# Tuning an antibody against a bacterial DUF2190 protein

The target is a bacterial protein containing a DUF2190 domain, and the binder is an antibody Fv, made of heavy and light variable domains.

Target sequence: MTALTEDKQIELQDGVEKAFPVAASQKIFGGALACVNAAGYALEGSDTAALIFQGIAMNQKDNSSGANGDLDVVIRRKGLVKVILDTAITQANVGDKVYLVDDQTVDVVGETTNDILCGVIVGYIDSTHAWIDIEPAVNQAS

Starting design: VH: EVQLQQSGAEVVRSGASVKLSCTASGFSISDYFMHWVKQRPEKGLEWIGWIFGEGETIYVPKFQGKATMTADTSSNTAYLQLSSLTSEDTAVYYCNAKLRLFGGKSDYWGQGTLVTVSA VL: DIVMTQSQKFMSTSVGDRVSITCKASQNIRYRLAWYQQKPGQSPKLMIYSASKRYTGVPDRFTGSGSGTDFTLTISNMQSEDLADYFCQQLFNYPWTFGAGTKLELK

Predicted starting complex, target first:
């Protein structure tokens, strides 16, 4: 039984941004929808099995010649971001879940292979652009 | 069964306008990005732009003012109007229906329409 | 505008050969590249999208590769029906420009 019996001095962060080690041989652009792979290393978002969405890469990191973890990338885990839709949408799609196609492109339910949730549409812009809220997807952790 | 049927060849005078049509069967154009592509033998393929629905458009800047894309979902037909015709506009014009903006699902082409601009 | 360069306008080949057609972008376009086939008197036909993904019905002998600025369409075991013009197109930034094309011809 190791429950606390006194106050603990704790380390904490606000959790809006977090640094992740970058996967070997990968380049991540600033503004990218970003994932970790099965080994826990960051890379650009795509419709690829076993990727787990983490948020938006805050700047470019070029690990093209590096091993796993030679660089870190800061990922923002909260916010509304403008994304491209591969399948046309309308105002009626506000509230719909969206899934990764690539590092700036998403699609609606039934239109991706691996269904990696990356957000919920909260604003319609035009048939190919929307505001999405990424926080619901980040909080679902796989 | 899926088909894009384009209107017939046109011979038109310099300075005039022409309106080309592209009628879909086997699918609804309201779900598709309807693209137009110009082809001249020595100049290859030039993308003009796309229309979605009845008014959402993207044009290549050089075709702004030259080309006007419209669509009529009730007749399942997309249109390309070319104005102030010159010899540079003599070409084959293709319509191309794409279900995806970038992906490769359901990509259909019309047979092309030859426009010949005469003096 | 992004310029797409297909440096060889013509390529001579024989049935059964492996043929590689190149396309170079004037700037990094990631994988936003499509390949089209066009036979005389026909409309273009999508072969490859997203640099490496085959469109439905395209034979396995067609392989797209590359990213960034340098792209290749490879035809293994060339067949007579593969004699055509091949065009690349970038879909990274508007306007979505095409390469000038590469014509495959019999030796």
């Amino acid at each position: 039984m190791t429950a606390l019996t006194e106050d603990k001095q704790i380390e904490l962060q606000d959790g809006v941004e977090k640094a992740f080690p970058v996967a070997a041989s990968q380049k991540i652009f600033g503004g990218a929808l970003a994932c970790v792979n099965a080994a826990g290393y960051a890379l650009e978002g795509s419709d690829t099995a076993a990727l787990i969405f983490q948020g938006i890469a805050m700047n470019q990191k070029d690990n093209s010649s590096g091993a796993n973890g030679d660089l870190d990338v800061v990922i923002r885990r909260k916010g509304l971001v403008k994304v491209i839709l591969d399948t046309a949408i309308t105002q009626a799609n506000v509230g719909d879940k969206v899934y990764l196609v690539d590092d700036q492109t998403v699609d609606v339910v039934g239109e991706t292979t691996n269904d990696i949730l990356c957000g919920v549409i909260v604003g319609y812009i035009d048939s190919t652009h929307a505001w999405i809220d990424i926080e619901p997807a980040v909080n679902q952790a796989s | 069964e899926v088909q894009l049927q384009q209107s017939g060849a046109e011979v038109v005078r310099s300075g005039a306008s022409v309106k080309l049509s592209c009628t879909a069967s086997g699918f609804s154009i309201s779900d598709y990005f309807m693209h137009w592509v110009k082809q001249r033998p020595e100049k290859g393929l030039e993308w003009i732009g796309w229309i979605f629905g009845e008014g959402e458009t993207i044009y290549v800047p050089k075709f702004q003012g030259k080309a006007t894309m419209t669509a009529d979902t009730s007749s399942n037909t997309a249109y390309l109007q070319l104005s102030s015709l010159t010899s540079e506009d003599t070409a084959v014009y293709y319509c191309n229906a794409k279900l995806r903006l970038f992906g490769g699902k359901s990509d259909y082409w019309g047979q092309g329409t030859l426009v010949t601009v005469s003096a | 505008d992004i310029v797409m360069t297909q440096s060889q306008k013509f390529m001579s080949t024989s049935v059964g050969d492996r043929v590689s057609i190149t396309c170079k972008a004037s700037q990094n376009i990631r994988y936003r590249l499509a390949w089209y086939q066009q036979k005389p008197g026909q409309s273009p036909k999508l072969m490859i999208y997203s640099a490496s993904k085959r469109y439905t019905g395209v034979p396995d002998r067609f392989t797209g590769s590359g990213s960034g600025t340098d792209f290749t369409l490879t035809i293994s075991n060339m067949q007579s029906e593969d004699l055509a013009d091949y065009f690349c197109q970038q879909l990274f930034n508007y306007p979505w420009t095409f390469g000038a094309g590469t014509k495959l011809e019999l030796k």

Numbering runs sequentially along each chain, and antibody residues are labelled heavy or light. All structures and binding effects here are computed estimates that experiments would have to confirm.

The starting design sits over an acidic patch of loops and strands. In CDR-H3, heavy L101 and F102 use their backbones to hydrogen bond with target D86, while heavy R100 and K105 form salt bridges nearby. Heavy F33, W50, F52 and E56 gather around target A88, S127 and T128. Light R30 and R32 pair with further acidic residues.

## 1. Heavy 99

The first mutation, L to K at position 99 of heavy CDR-H3, is computed to be favorable. The leucine only grazes target D86, and the lysine finds no lasting partner, so direct contacts don't explain the gain. Extra positive charge may suit this acidic surface. Heavy K99 is carried forward.

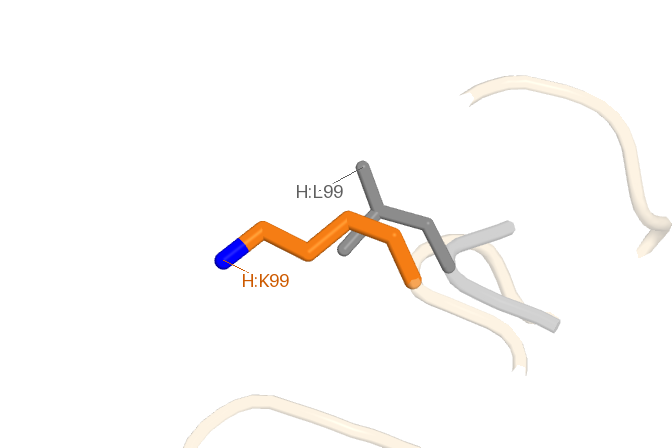
Heavy L to K at position 99, with no target residue near enough to draw; close-ups show the old side chain in gray, the new one in orange and target residues in blue. These views use one predicted model apiece and draw its polar contacts as dashes; the text goes by what most predictions agree on, which may be fewer bonds.

## 2. Heavy 105

Changing K to H at position 105 of heavy CDR-H3 leaves predicted binding about the same. The lysine forms a salt bridge with target E111, whereas the shorter, mostly neutral histidine makes no stable contact. That bridge apparently contributes little at this stage. The lysine stays.

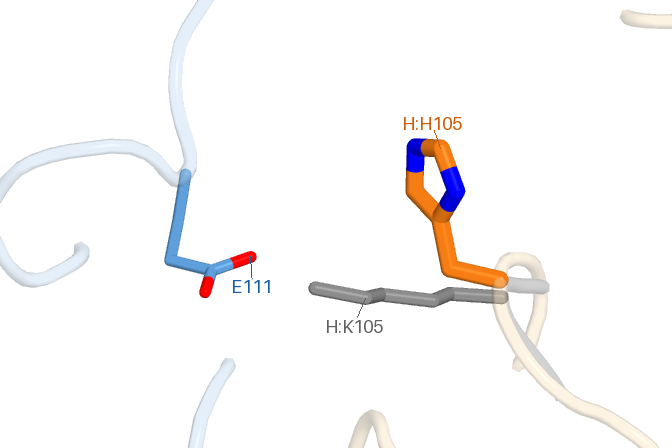
Heavy K to H at position 105, with target E111.

## 3. Heavy 33

With F to L at position 33 of heavy CDR-H1, the design is predicted to bind more tightly. The phenylalanine rests against target A88 and T128, while the leucine just brushes A88. Heavy K105 also loses its bridge to target E111. These losses don't account for the improvement, but heavy L33 joins the best design so far.

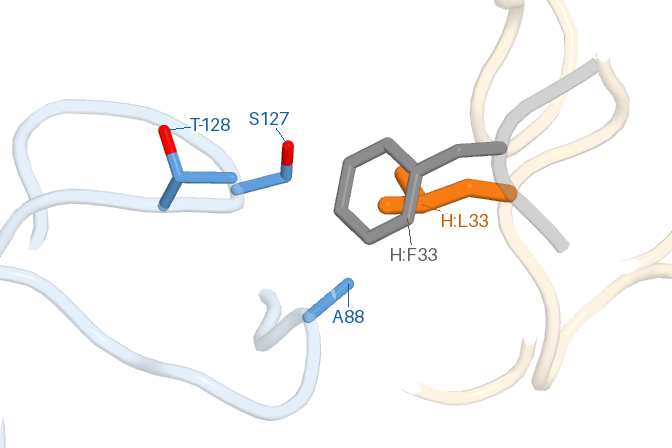
Heavy F to L at position 33, beside target A88, S127 and T128.

## 4. Heavy 101 and light 31

This design combines L to H at position 101 of heavy CDR-H3 with Y to H at position 31 of light CDR-L1. The predicted effect is negative.

Heavy H101 keeps the backbone hydrogen bond to target D86, but trades the leucine's packing there for contact with A88 and hydrogen bonds to S127 and T128. Light H31 loses the tyrosine's hydrogen bond to target D102. Elsewhere, heavy K99 and K105 gain polar contacts, while heavy W50 and F102 lose packing. The new bonds may not repay these losses, though neither mutation can be blamed individually. Both are dropped.

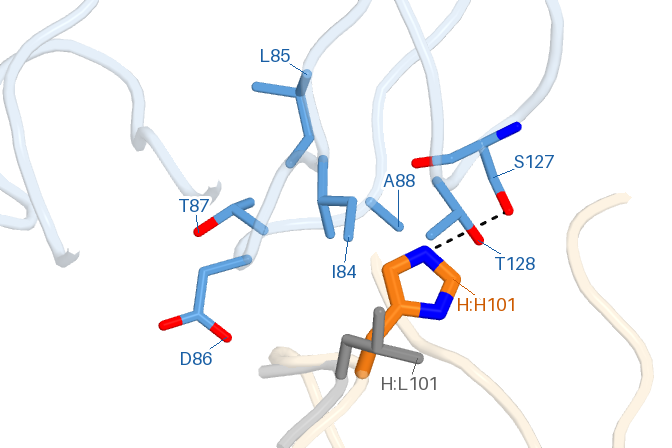
Heavy L to H at position 101, with target D86, A88, S127 and T128 among its neighbors.

## 5. Heavy 33

Swapping L to Q at position 33 of the heavy chain is expected to reduce affinity. The leucine's faint contact with target A88 gives way to equally faint ones with S127 and T128, although heavy F102 gains packing against target D86. A polar amide may be costly here without a hydrogen bond to satisfy it. The leucine is retained.

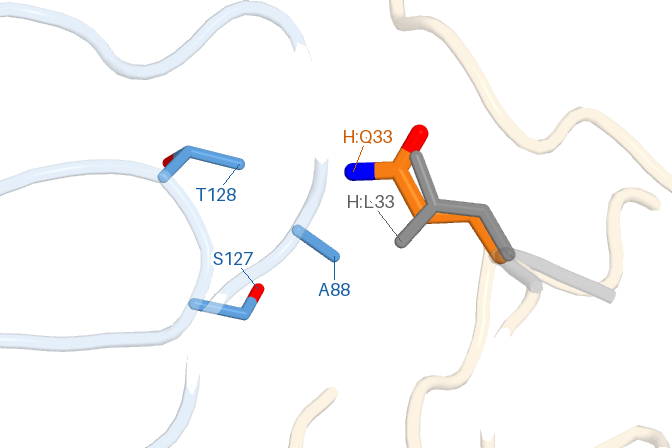
Heavy L to Q at position 33, near target A88, S127 and T128.

## 6. Heavy 52 and light 32

Here F to T at position 52 of heavy CDR-H2 comes with R to F at position 32 of light CDR-L1. In the predictions, the pair scores far below the best design so far. Beforehand, heavy F52 lies against target A88 and S127, and light R32 forms a salt bridge with target D102. Afterward, the antibody cannot be placed reliably. Either loss could be responsible, and neither mutation is kept.

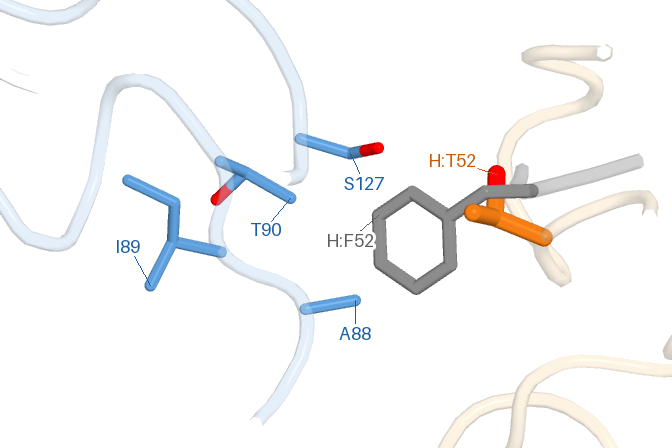
Heavy F to T at position 52, with target A88, I89, T90 and S127.

## 7. Heavy 56

The predicted effect of E to D at position 56 of heavy CDR-H2 is neutral. Both acids touch target S127 and hydrogen bond to its side chain and backbone, and both sit near the like charge of target D126. Shortening the side chain seems to change little, so the glutamate remains.

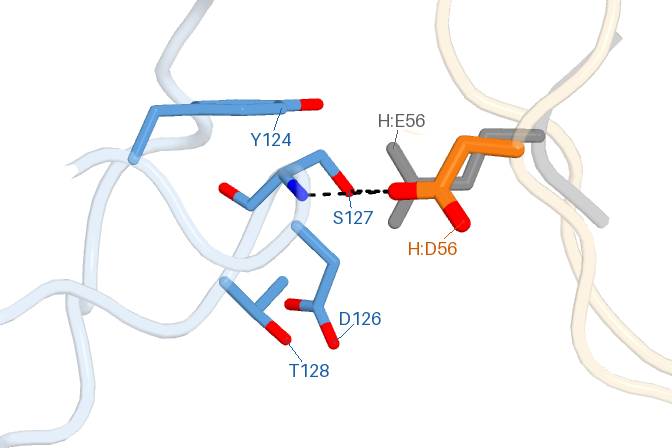
Heavy E to D at position 56, alongside target Y124, D126, S127 and T128.

## 8. Heavy 52

On its own, F to L at position 52 of the heavy chain is computed to be strongly unfavorable. With the ring that covers target A88 and S127 gone, the model finds no dependable binding arrangement. Leucine is also hydrophobic, which suggests that the ring's size or flat shape matters. The phenylalanine stays.

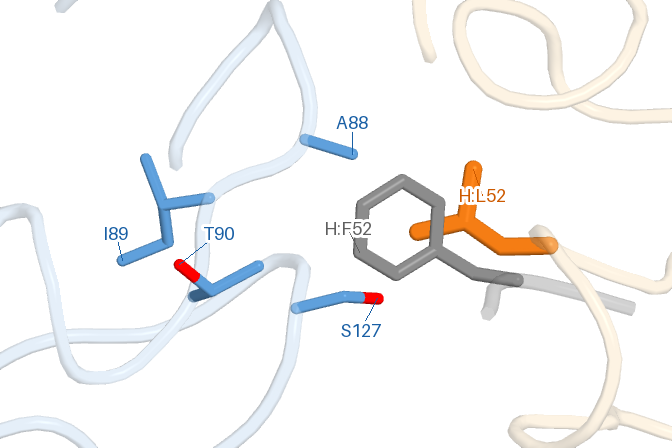
Heavy F to L at position 52, next to target A88, I89, T90 and S127.

## 9. Heavy 52 and 100

Pairing F to L at position 52 with R to Y at position 100, both heavy, gives a design predicted to bind far more weakly. Besides removing the ring, this removes a CDR-H3 arginine that leans on target D86 and forms salt bridges with D107 and E111. The complex is again too uncertain to show new contacts. Since heavy L52 does comparable damage alone, we learn little about the tyrosine. Both are discarded.

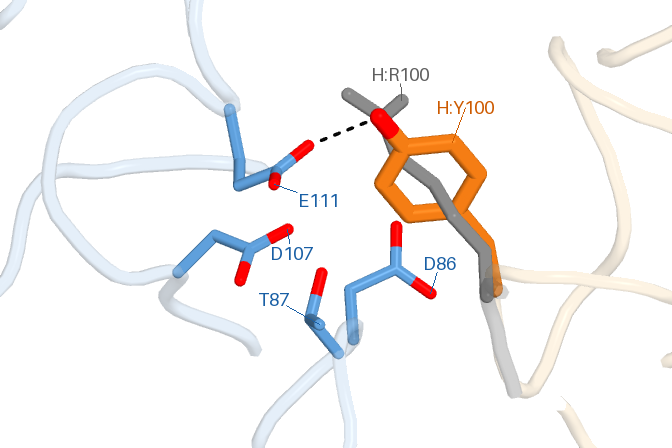
Heavy R to Y at position 100, with target D86, T87, D107 and E111.

## 10. Heavy 100 and light 30

Together, R to G at position 100 of the heavy chain and R to S at position 30 of light CDR-L1 are expected to enhance affinity.

Heavy G100 gives up the arginine's bridges to target D107 and E111 and only skims D86. Light S30 gives up bridges to target E44 and D103 and makes no steady replacement. However, heavy K105 now pairs with target D86 and D107 and nestles against E111. Removing heavy R100 plausibly makes room for this lysine, though the mutations' separate effects are unknown. Both are carried forward.

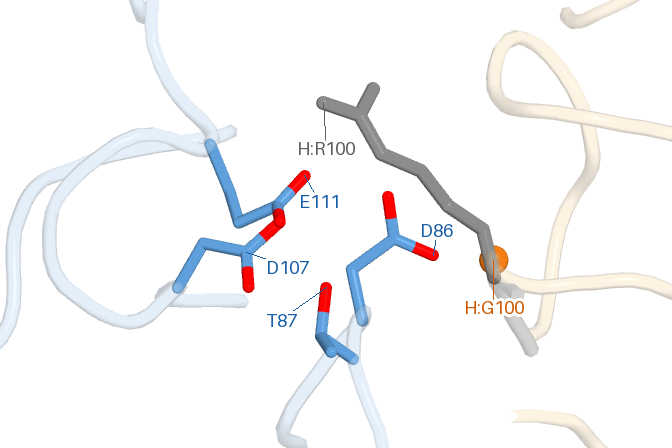
Heavy R to G at position 100, facing target D86, T87, D107 and E111.

## 11. Heavy 33 and 103

Next come L to W at position 33 and G to L at position 103, both heavy. The predicted effect is positive.

Where the leucine scarcely reaches target A88 and S127, heavy W33 spreads across D86, T87, A88, S127 and T128 and hydrogen bonds to S127. In CDR-H3, heavy L103 turns glycine's glancing contact with target D86 into a backbone hydrogen bond, with packing against D86 and V101. Heavy K105 adds a hydrogen bond to target T87 and a salt bridge to E111, which heavy K99 relinquishes. Better filling of the interface probably helps, but the credit cannot be divided. Both mutations enter the best design so far.

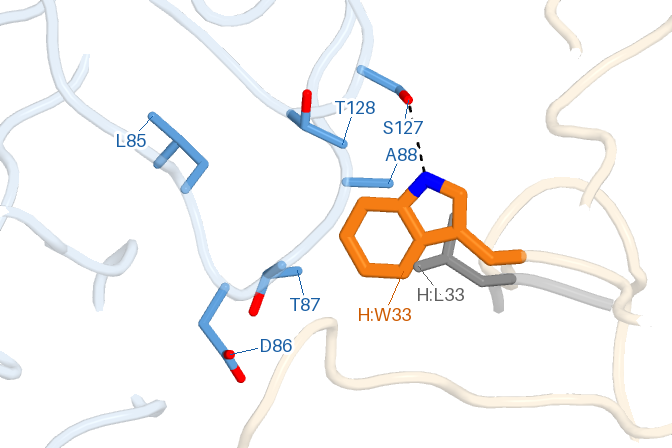
Heavy L to W at position 33, among target D86, T87, A88, S127 and T128.

## 12. Heavy 102 and 103

The combination of F to P at position 102 and L to I at position 103 of the heavy chain is computed to be highly unfavorable. Both original residues hydrogen bond through their backbones to target D86, with heavy F102 touching target I84 and heavy L103 touching V101. The variant has no trustworthy placement. Proline lacks a backbone NH to donate, and isoleucine branches close to the backbone, so either might disturb the loop. Neither is adopted.

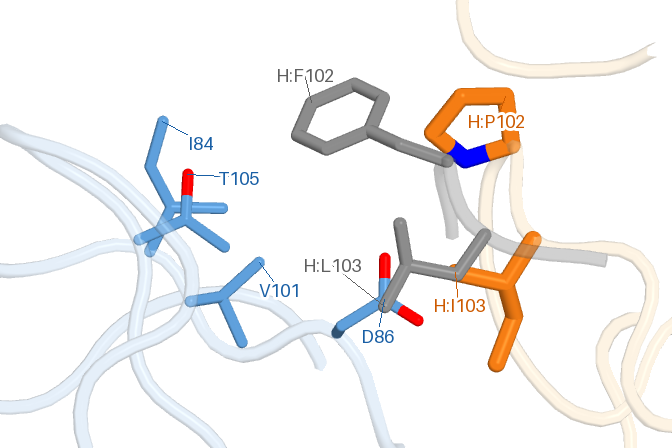
Heavy F to P at position 102 and L to I at position 103, laid onto the earlier design's pose with target I84, D86, V101 and T105.

## 13. Heavy 52 and 102

With F to T at position 52 and F to L at position 102, both heavy, the antibody is predicted to bind much more weakly. Heavy T52 keeps just a trace of contact with target A88, where the ring covers A88, T90 and S127. Heavy L102 preserves the backbone bond to target D86 but loses I84.

Other contacts shuffle, with heavy W33, L103 and K105 each losing a hydrogen bond despite new polar contacts elsewhere. The result fits a need for the ring at heavy 52, while leaving the role of heavy 102 unresolved. Both phenylalanines remain.

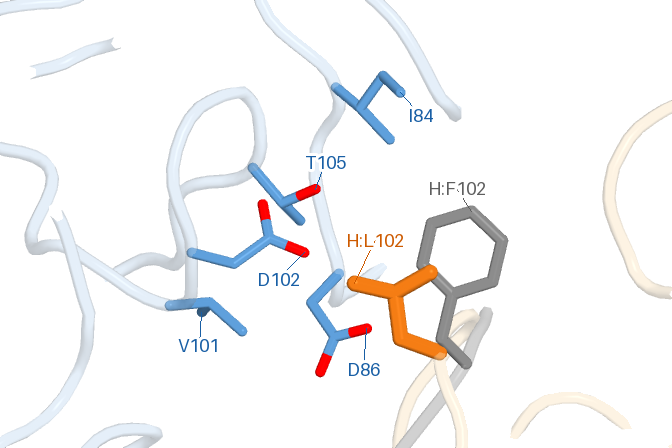
Heavy F to L at position 102, near target I84, D86, V101, D102 and T105.

## 14. Light 32

Changing R to E at position 32 of the light chain is expected to reduce affinity sharply. The arginine forms a salt bridge with target D102 and a hydrogen bond with T105. Glutamate loses both and puts a negative charge beside D102, so repulsion probably compounds the loss. The arginine is kept.

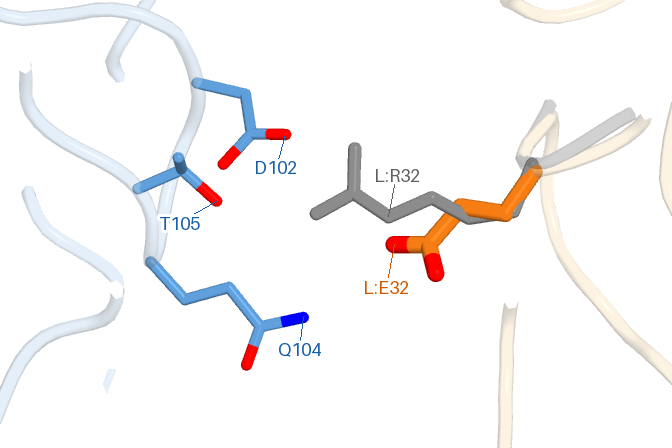
Light R to E at position 32, with target D102, Q104 and T105.

## The resulting antibody

Design 11 is the best overall, with a confidently modelled interface and predicted binding far stronger than at the start. Its mutations leave it with heavy W33, K99, G100 and L103, plus light S30.

Final design: VH: EVQLQQSGAEVVRSGASVKLSCTASGFSISDYWMHWVKQRPEKGLEWIGWIFGEGETIYVPKFQGKATMTADTSSNTAYLQLSSLTSEDTAVYYCNAKKGLFLGKSDYWGQGTLVTVSA VL: DIVMTQSQKFMSTSVGDRVSITCKASQNISYRLAWYQQKPGQSPKLMIYSASKRYTGVPDRFTGSGSGTDFTLTISNMQSEDLADYFCQQLFNYPWTFGAGTKLELK

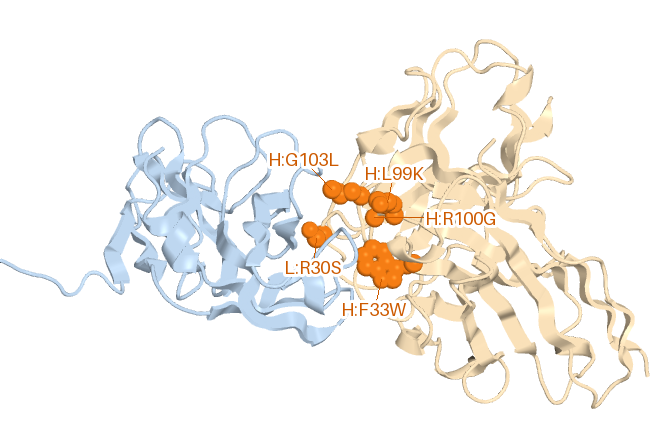
The whole final complex, with the target in pale blue, the binder in pale orange and side chains that differ from the start as orange spheres.

## What this target wants

The predictions favor a CDR-H3 backbone that hydrogen bonds to target D86 through heavy 101 to 103, with hydrophobic side chains reaching target T128, I84 and V101. Around target A88 and S127, they favor phenylalanine at heavy 52 and tryptophan at heavy 33, the latter tested only together with heavy L103. Heavy 56 accepts either acid.

Placement of positive charge seems to count for more than quantity. The favored arrangement has arginine at light 32 facing target D102, lysine at heavy 99, and lysine at heavy 105 reaching target D86, D107 and E111, with small residues at heavy 100 and light 30.

The predictions argue against shrinking heavy 52, putting an acid at light 32 or using glutamine at heavy 33. Proline at heavy 102 and histidine at heavy 101 or light 31 also warrant caution, though each appears only alongside another mutation.